Q: Which surface of the REDY-like protein HapK, from Actinomycetes, does this nanobody cover?

Target: MLRAVYVRTLKPGVTDEQFIEAWMPPGTTLDSYPARVSISHSLTDERQVISVFEVDIPAEHLADALPGLVHPDSAQRLSEVVESTQLEAVYEEATSFGKPHQSGFVSPPTRS

Starting nanobody: EVQLVESGGGLVQPGGSLTLSCAASGSTFNILVMAWYRQAPGKKRELVAGIISLGRTNYMDSVKGRFTISRDNAKNSVYLQMNSLRAEDTAVYYCAAVQLPPSVFTLYWGQGTLVTVSS

This is the structural model for those sequences.
Amino acid sequence: MLRAVYVRTLKPGVTDEQFIEAWMPPGTTLDSYPARVSISHSLTDERQVISVFEVDIPAEHLADALPGLVHPDSAQRLSEVVESTQLEAVYEEATSFGKPHQSGFVSPPTRS
Amino acid sequence: EVQLVESGGGLVQPGGSLTLSCAASGSTFNILVMAWYRQAPGKKRELVAGIISLGRTNYMDSVKGRFTISRDNAKNSVYLQMNSLRAEDTAVYYCAAVQLPPSVFTLYWGQGTLVTVSS
């Protein structure tokens, strides 16, 4: 299990939909995306987000997987919605334990 | 942007050896993975060997024990030592690199170098 982790500050007024569309490959939907992605907002800076891509492949196979994970023009498209990037890194899972992520919430929060 | 240039291909007899080299130039920071792929005529491109920046390697089964991938991070270069070559190893060999750009992963390919194994 690989985790690609990005901490970014979005430009003022950028929505999650606009941010996702910047890197989402053509013809791919949220339901058809070939990896699990979580996008979390900072509780102290509303424009700061963390994106975690969970990709179940060896790192040596990333070249094969990338066309299905990111838009070919994602660098330019992200420059239009991202003000700055504080972290970009890839980690390989060493261990995991504890209760599943479903601890206590019945449904995700609804925006407006 | 990163440019990849392969070298070292050629004609070799079965059982012979070749060393392929690939040099990355341009904005070469944070190259996570370098790899060798090959494509024989009428076949799909396949991963031959890969190496991450920390030095861990992976090989396709048919080349294990015969091929060795290595990487010089200071020179941004990757090498493929091919020993005990067989006719089945005849292909165009491509270098690939995965970079962590400020936004998302970026994939680069070289233009390829031909390896021909025949008597």
């Amino acid at each position: 299990m690989l985790r690609a982790v990005y901490v970014r500050t979005l430009k003022p007024g950028v929505t999650d939909e606009q941010f996702i569309e910047a890197w989402m490959p053509p013809g791919t939907t949220l339901d058809s995306y070939p990896a699990r992605v979580s996008i979390s907002h900072s509780l102290t800076d509303e424009r700061q987000v963390i994106s975690v891509f969970e990709v179940d492949i060896p790192a040596e196979h990333l070249a094969d997987a990338l066309p299905g994970l990111v838009h070919p023009d994602s660098a330019q498209r992200l420059s239009e919605v991202v003000e700055s990037t504080q972290l970009e890194a890839v980690y390989e899972e060493a261990t995991s334990f504890g209760k599943p992520h479903q601890s206590g919430f019945v449904s995700p929060p609804t925006r407006s | 942007e990163v440019q990849l240039v392969e070298s070292g291909g050629g004609l070799v007899q079965p059982g012979g050896s070749l060393t392929l080299s690939c040099a990355a130039s341009g904005s070469t920071f944070n190259i996570l993975v370098m790899a060798w792929y090959r494509q024989a005529p009428g076949k799909k491109r396949e991963l031959v060997a890969g190496i991450i920046s920390l030095g861990r390697t992976n090989y396709m089964d048919s080349v294990k024990g015969r091929f060795t991938i290595s990487r010089d991070n200071a020179k941004n270069s990757v090498y493929l030592q091919m020993n005990s070559l067989r006719a089945e190893d005849t292909a165009v060999y491509y270098c690939a690199a995965v970079q962590l750009p400020p936004s998302v992963f970026t994939l680069y390919w070289g233009q390829g170098t031909l390896v021909t194994v025949s008597s």

A: It covers a helix bearing acidic and hydrophobic side chains, along with neighbouring strands. All structures and binding effects described here are computed predictions, not experimental measurements. Numbering runs sequentially along each chain and follows no antibody scheme.

Q: The nanobody's I52, in CDR2, rests against target E60. What does I52->P do?

A: Predicted binding is much weaker, and no reliable pose emerges. Proline restricts the backbone and lacks an amide hydrogen, so it may distort CDR2. The starting sequence remains the working design.

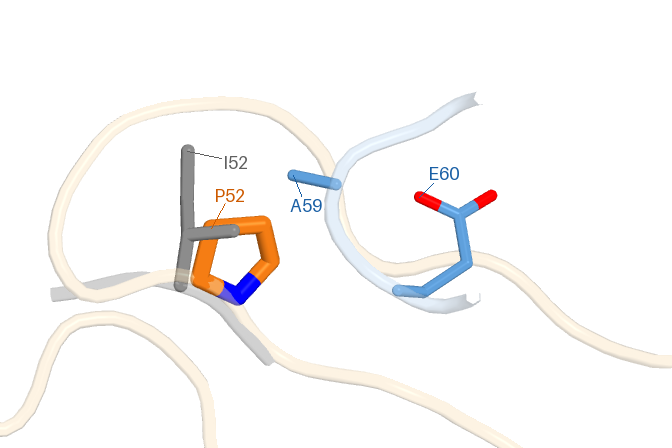
I52->P beside target A59 and E60, with the old side chain gray, the new one orange and target residues blue. Dashes in these pictures mark polar contacts in a single prediction; some don't hold up in repeat predictions, and the text doesn't count them.

Q: CDR2's R56 forms salt bridges with target E60 and E92. In CDR3, P101 grazes target E88, and P102 grazes R8 and E88. What about R56->K, P101->H and P102->Y together?

A: This mutant has much weaker predicted binding and cannot be placed with confidence. Lysine may bridge the acids less well, or the loop may lose its shape, but the effects cannot be separated.

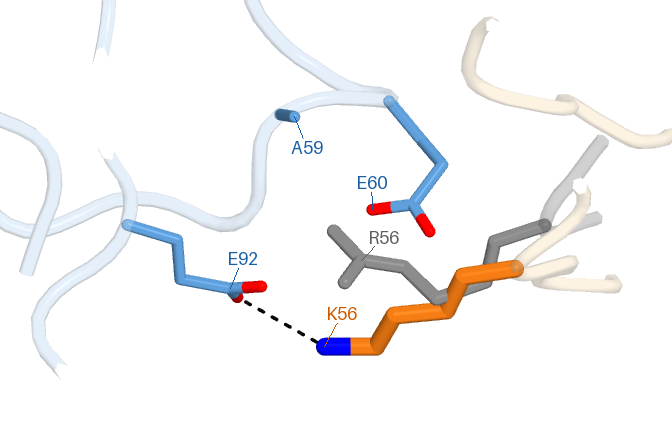
R56->K with target A59, E60 and E92.

Q: V104 in CDR3 touches target V70. How does V104->I fare?

A: Predicted binding is about the same, so the substitution is not kept. Isoleucine retains V70, reaches target Y6, W23 and F53, and makes a backbone hydrogen bond to Y6. The added contacts bring no evident benefit.

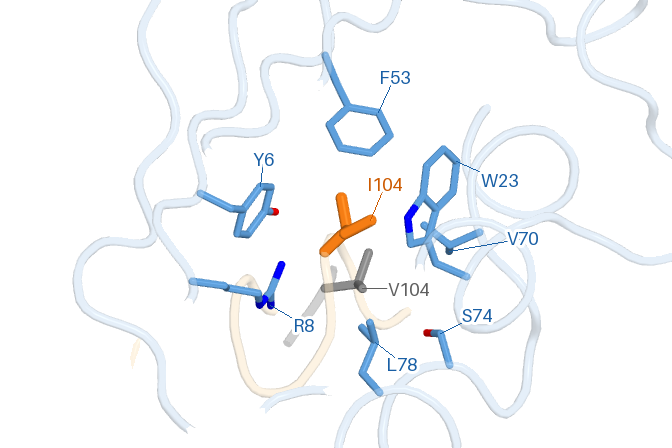
V104->I among target Y6, W23, F53 and V70.

Q: CDR3's V98 sits against L62, A63 and L66 on the target helix. What happens with V98->F?

A: Predicted binding is weaker and the pose uncertain, so valine stays. An aromatic ring is probably too bulky this close to the helix.

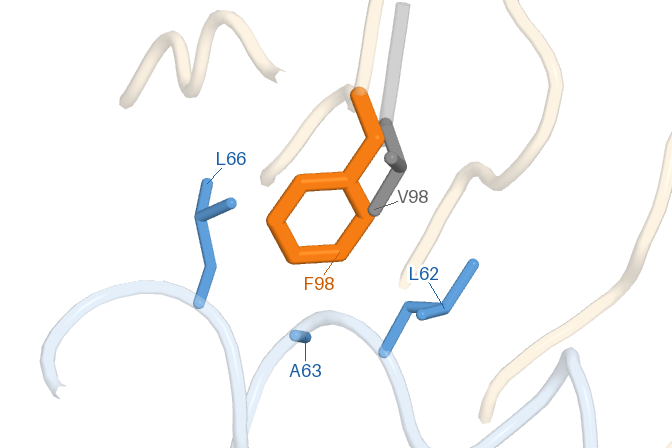
V98->F facing target L62, A63 and L66.

Q: F105, also in CDR3, contacts target A4, L62, L66 and V90. And F105->I?

A: Predicted binding is much stronger, and this mutant becomes the working design. Isoleucine keeps the L66 contact, while its backbone forms hydrogen bonds with target Y6 and E88. The neighbouring V104 shifts from target V70 to S74 and A75. A smaller hydrophobic side chain may let the loop settle more comfortably against the strands.

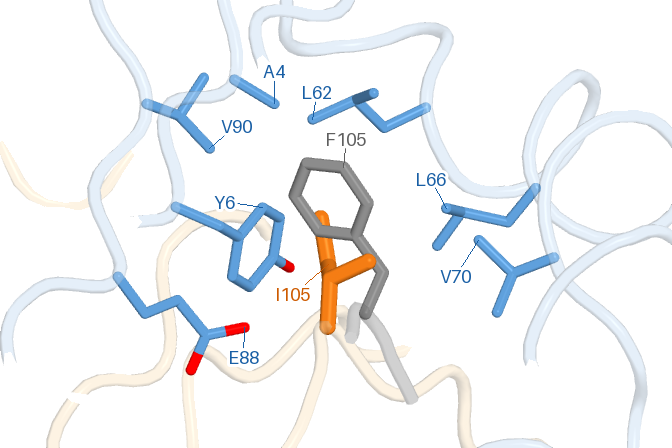
F105->I with target Y6, L62, L66, E88 and V90.

Q: Alongside those contacts of I105, CDR3's L107 lies on target A63 and P67, and CDR2's T57 brushes target E60. What comes of T57->I, I105->V and L107->D?

A: Much weaker predicted binding, so none is kept. I57 still only brushes E60. V105 holds L66 and the E88 bond but loses the Y6 bond, D107 meets target A63 and L66, and V104 leaves target S74. A carboxylate on a nonpolar patch is plausibly costly, though it cannot be singled out.

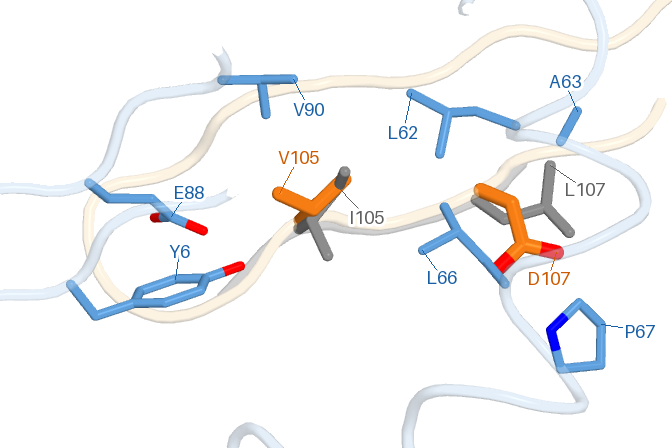
I105->V and L107->D near target Y6, A63, L66, P67 and E88.

Q: The nanobody's P101 makes only glancing contact with target E88. What does P101->K give?

A: Predicted binding is weaker, and proline stays. Nanobody residues 101, 103 and 104 gain backbone hydrogen bonds to E88, but the lysine forms no salt bridge. Meanwhile L100 loses target V90, V104 loses target S74, and I105 loses its bond to target Y6. The rearrangement seems to cost more than it returns.

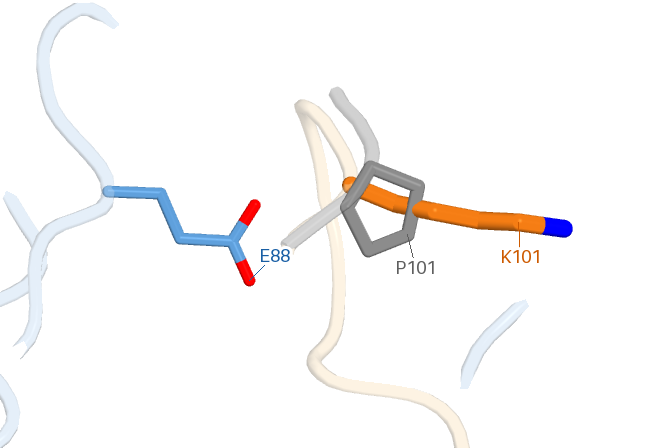
P101->K beside target E88.

Q: The nanobody's V104 now nestles against target S74, A75 and L78. How about V104->S?

A: That makes predicted binding weaker, so it is dropped. Serine hydrogen bonds to S74 and still touches A75, but no longer reaches L78. I105 also loses its bond to target Y6, and framework W109 leaves target A63. The hydroxyl may draw the loop into a less favorable position.

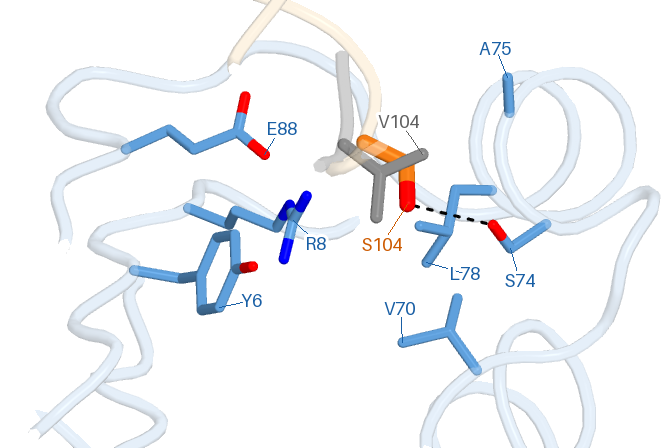
V104->S with target Y6, S74, A75 and L78.

Q: CDR1's L32 touches target V90. In CDR3, L100 covers target E88 and V90, and P102 skims T85 and E88. What do L32->N, L100->M and P102->L do?

A: Predicted binding is much weaker, with no dependable pose, and the working design stands. Replacing both leucines may disturb the hydrophobic cover over V90, although losing the proline could also matter.

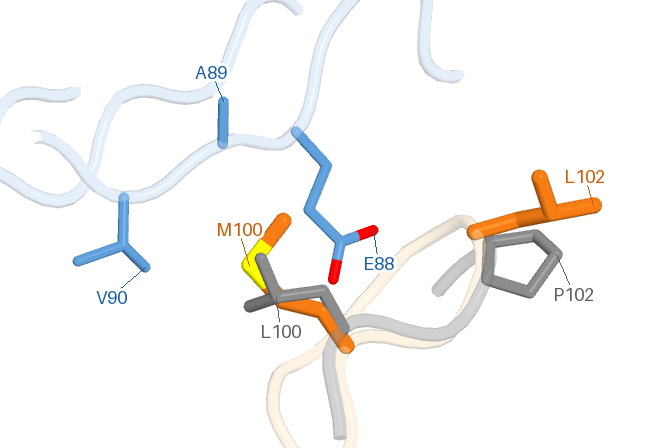
L100->M and P102->L near target E88, A89 and V90.

Q: R56 pairs with target E60 and E92, CDR3's S103 makes a backbone hydrogen bond to target R8, and I105 engages target Y6, L66 and E88. What about R56->L, S103->T and I105->V?

A: The mutant is set aside, with much weaker predicted binding and no trustworthy placement. Leucine cannot form the salt bridges, but their share of the loss is unknown.

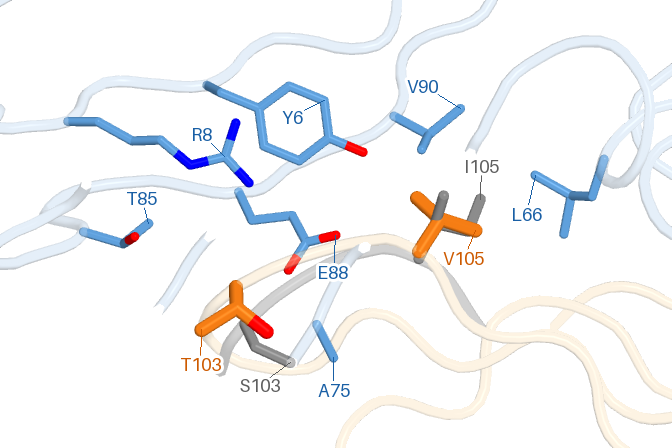
I105->V and S103->T with target Y6, R8, L66 and E88.

Q: And I105->V alone, at that same site by target Y6, L66 and E88?

A: Predicted binding is much weaker here too, so isoleucine stays. Valine keeps L66 and the E88 bond, but the Y6 bond disappears and nanobody L100 comes off E88. Valine may be too short to seat the loop. This substitution could account for much of the loss in both combinations containing it.

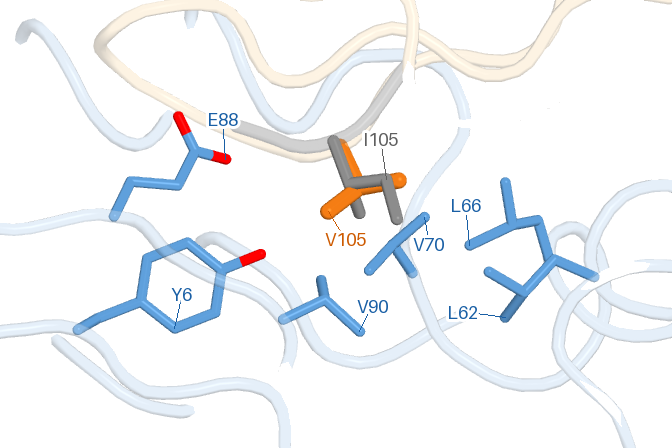
I105->V among target Y6, L66, E88 and V90.

Q: Returning to the nanobody's P101 and its light touch on target E88, what does P101->G do?

A: Predicted binding is essentially unchanged, and the working design keeps proline. Like lysine, glycine gains a backbone hydrogen bond to E88 while L100 loses target V90, but it spares the contacts with target Y6 and S74. The proline ring itself appears dispensable.

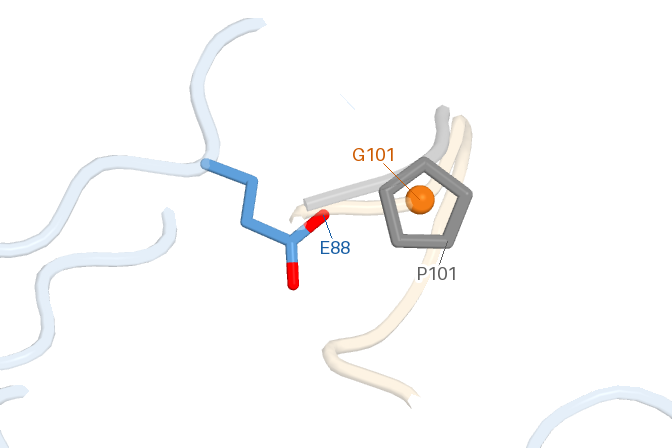
P101->G beside target E88.

Q: CDR3's L107 lies against target A63 and P67. What follows from L107->A?

A: Stronger predicted binding, and a new working design. Alanine touches only A63. Framework Y37 gains a hydrogen bond to the backbone of target E60, and S103 reaches target A75, although V98 loses target L66. Trimming the side chain may let the nanobody sit better on the helix.

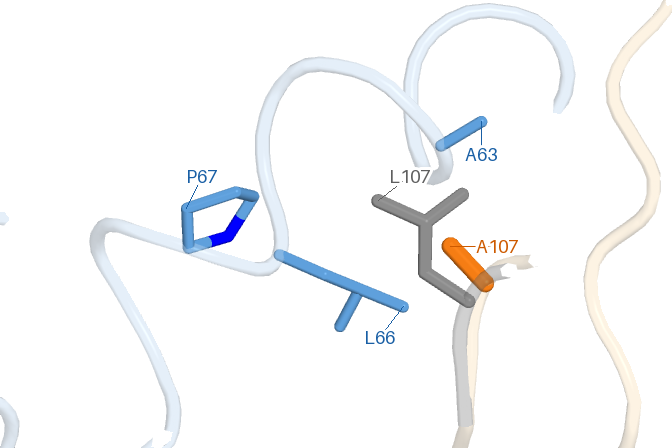
L107->A with target A63, L66 and P67.

Q: In CDR3, P101 grazes target E88, V104 contacts target S74, A75 and L78, and I105 engages target Y6, L66 and E88. How do P101->L, V104->G and I105->L fare together?

A: Predicted binding is stronger, and all three join the working design. L101 hardly meets E88, G104 just brushes target Y6 and R8, and L105 rests on target L66 and V90 without isoleucine's backbone bonds. V98 regains target L66, L100 adds target A89, and P102 takes over from S103 in bonding to target R8, while CDR1's V33 loses target A59. Glycine's flexibility may help the loop repack around leucine, but no single substitution can take the credit. The Y6 bond is evidently not needed in this arrangement.

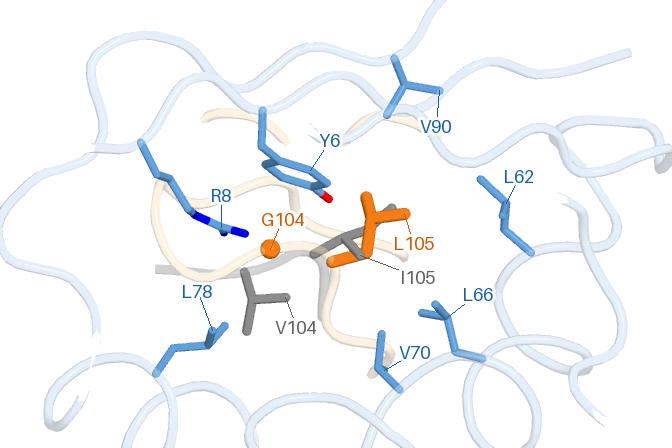
I105->L and V104->G among target Y6, R8, L66, L78 and V90.

Q: The nanobody's I52 now skims target A59 and E60, V98 sits on target L62, A63 and L66, and G104 lies near target Y6 and R8. What about I52->L, V98->D and G104->Y?

A: Predicted binding becomes much weaker, no convincing pose appears, and none is carried forward. Burying aspartate against the helix's hydrophobic face is a likely penalty, though the other substitutions may contribute.

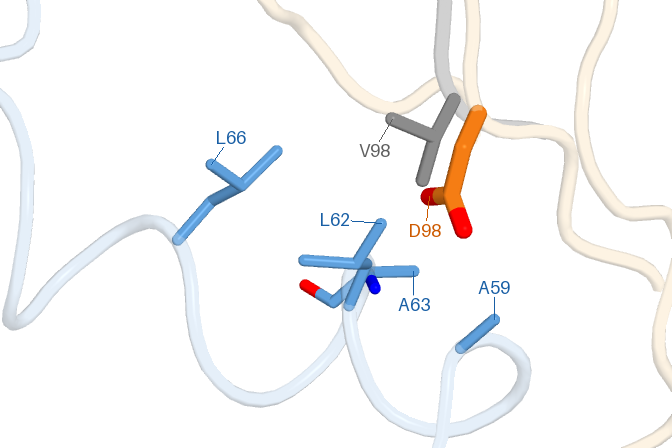
V98->D facing target A59, L62, A63 and L66.

Q: CDR2's N58 touches target E60. Does N58->R change anything?

A: Predicted binding stays about level, so asparagine remains. Arginine forms a salt bridge with E60 and touches target P58, and V33 regains target A59. Since nanobody R56 already pairs with E60, another positive charge may add little.

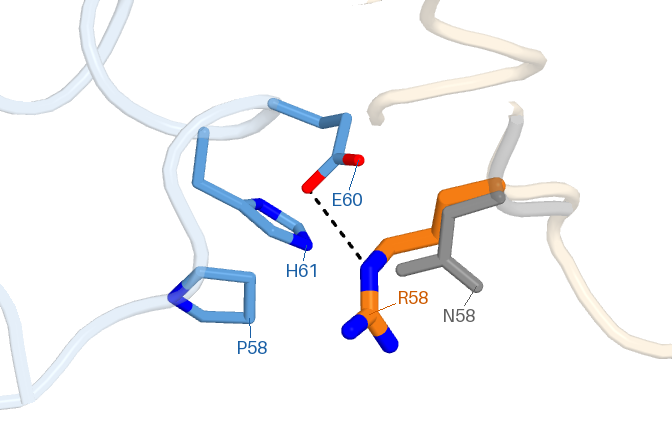
N58->R with target P58, E60 and H61.

Q: G50, in CDR2, only just reaches target E60. What happens with G50->R?

A: Predicted binding is much weaker, without a reliable pose, so glycine stays. There is probably no room for a long side chain here, however complementary its charge.

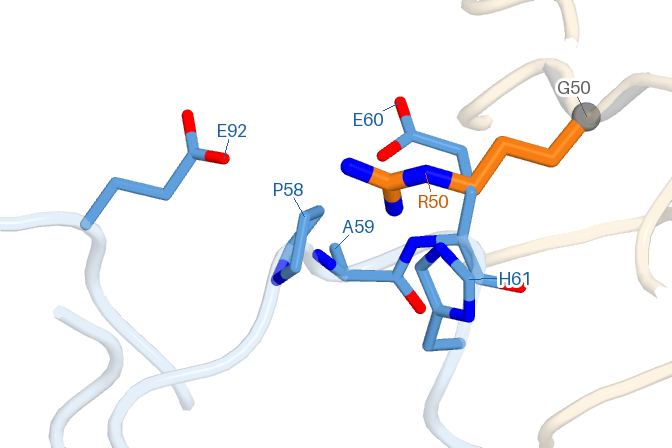
G50->R laid onto the working design's pose, near target P58, A59, E60, H61 and E92.

Q: Which design comes out best overall?

A: The one that differs from the start by P101->L, V104->G, F105->L and L107->A, all in CDR3. Its predicted binding is much stronger than the starting nanobody's, and its interface is modelled with confidence.

Its sequence: EVQLVESGGGLVQPGGSLTLSCAASGSTFNILVMAWYRQAPGKKRELVAGIISLGRTNYMDSVKGRFTISRDNAKNSVYLQMNSLRAEDTAVYYCAAVQLLPSGLTAYWGQGTLVTVSS

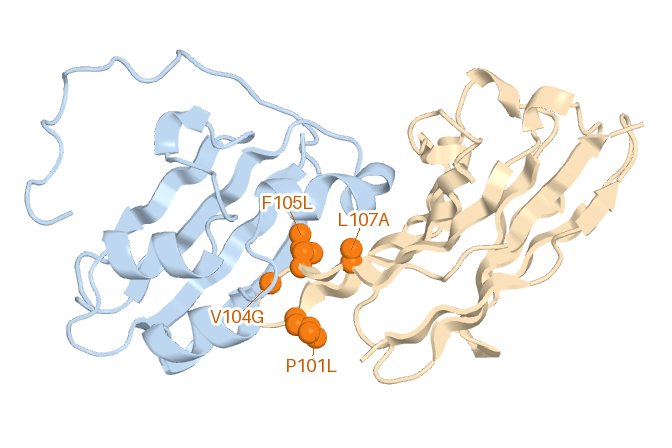
The whole complex, with the target pale blue, the nanobody pale orange and side chains that differ from the start as orange spheres.

Q: What does this target want from a binder?

A: The predictions favor an aliphatic centre with polar partners around it. Nanobody V98, L105 and A107 cover the helix patch of target L62, A63 and L66, while L32, L100 and L105 gather around target V90. At the edges, R56 pairs with target E60 and E92, framework R45 pairs with target D64, framework Y37 and W109 lie on the helix, and P102 forms backbone hydrogen bonds with target R8 and T85. Several of these roles rest on modelled contacts, with no substitution isolating them.

At nanobody position 105, the predictions favor isoleucine over phenylalanine or valine, or leucine when accompanied by L101 and G104. They also prefer compact residues at 107, 98 and 50: alanine, valine and glycine respectively. They disfavor proline at 52, lysine at 101 and serine at 104, and, less certainly, aspartate against the helix's hydrophobic face. Extra contacts or another salt bridge do not by themselves make predicted binding stronger; the fit of CDR3 as a whole seems to matter more.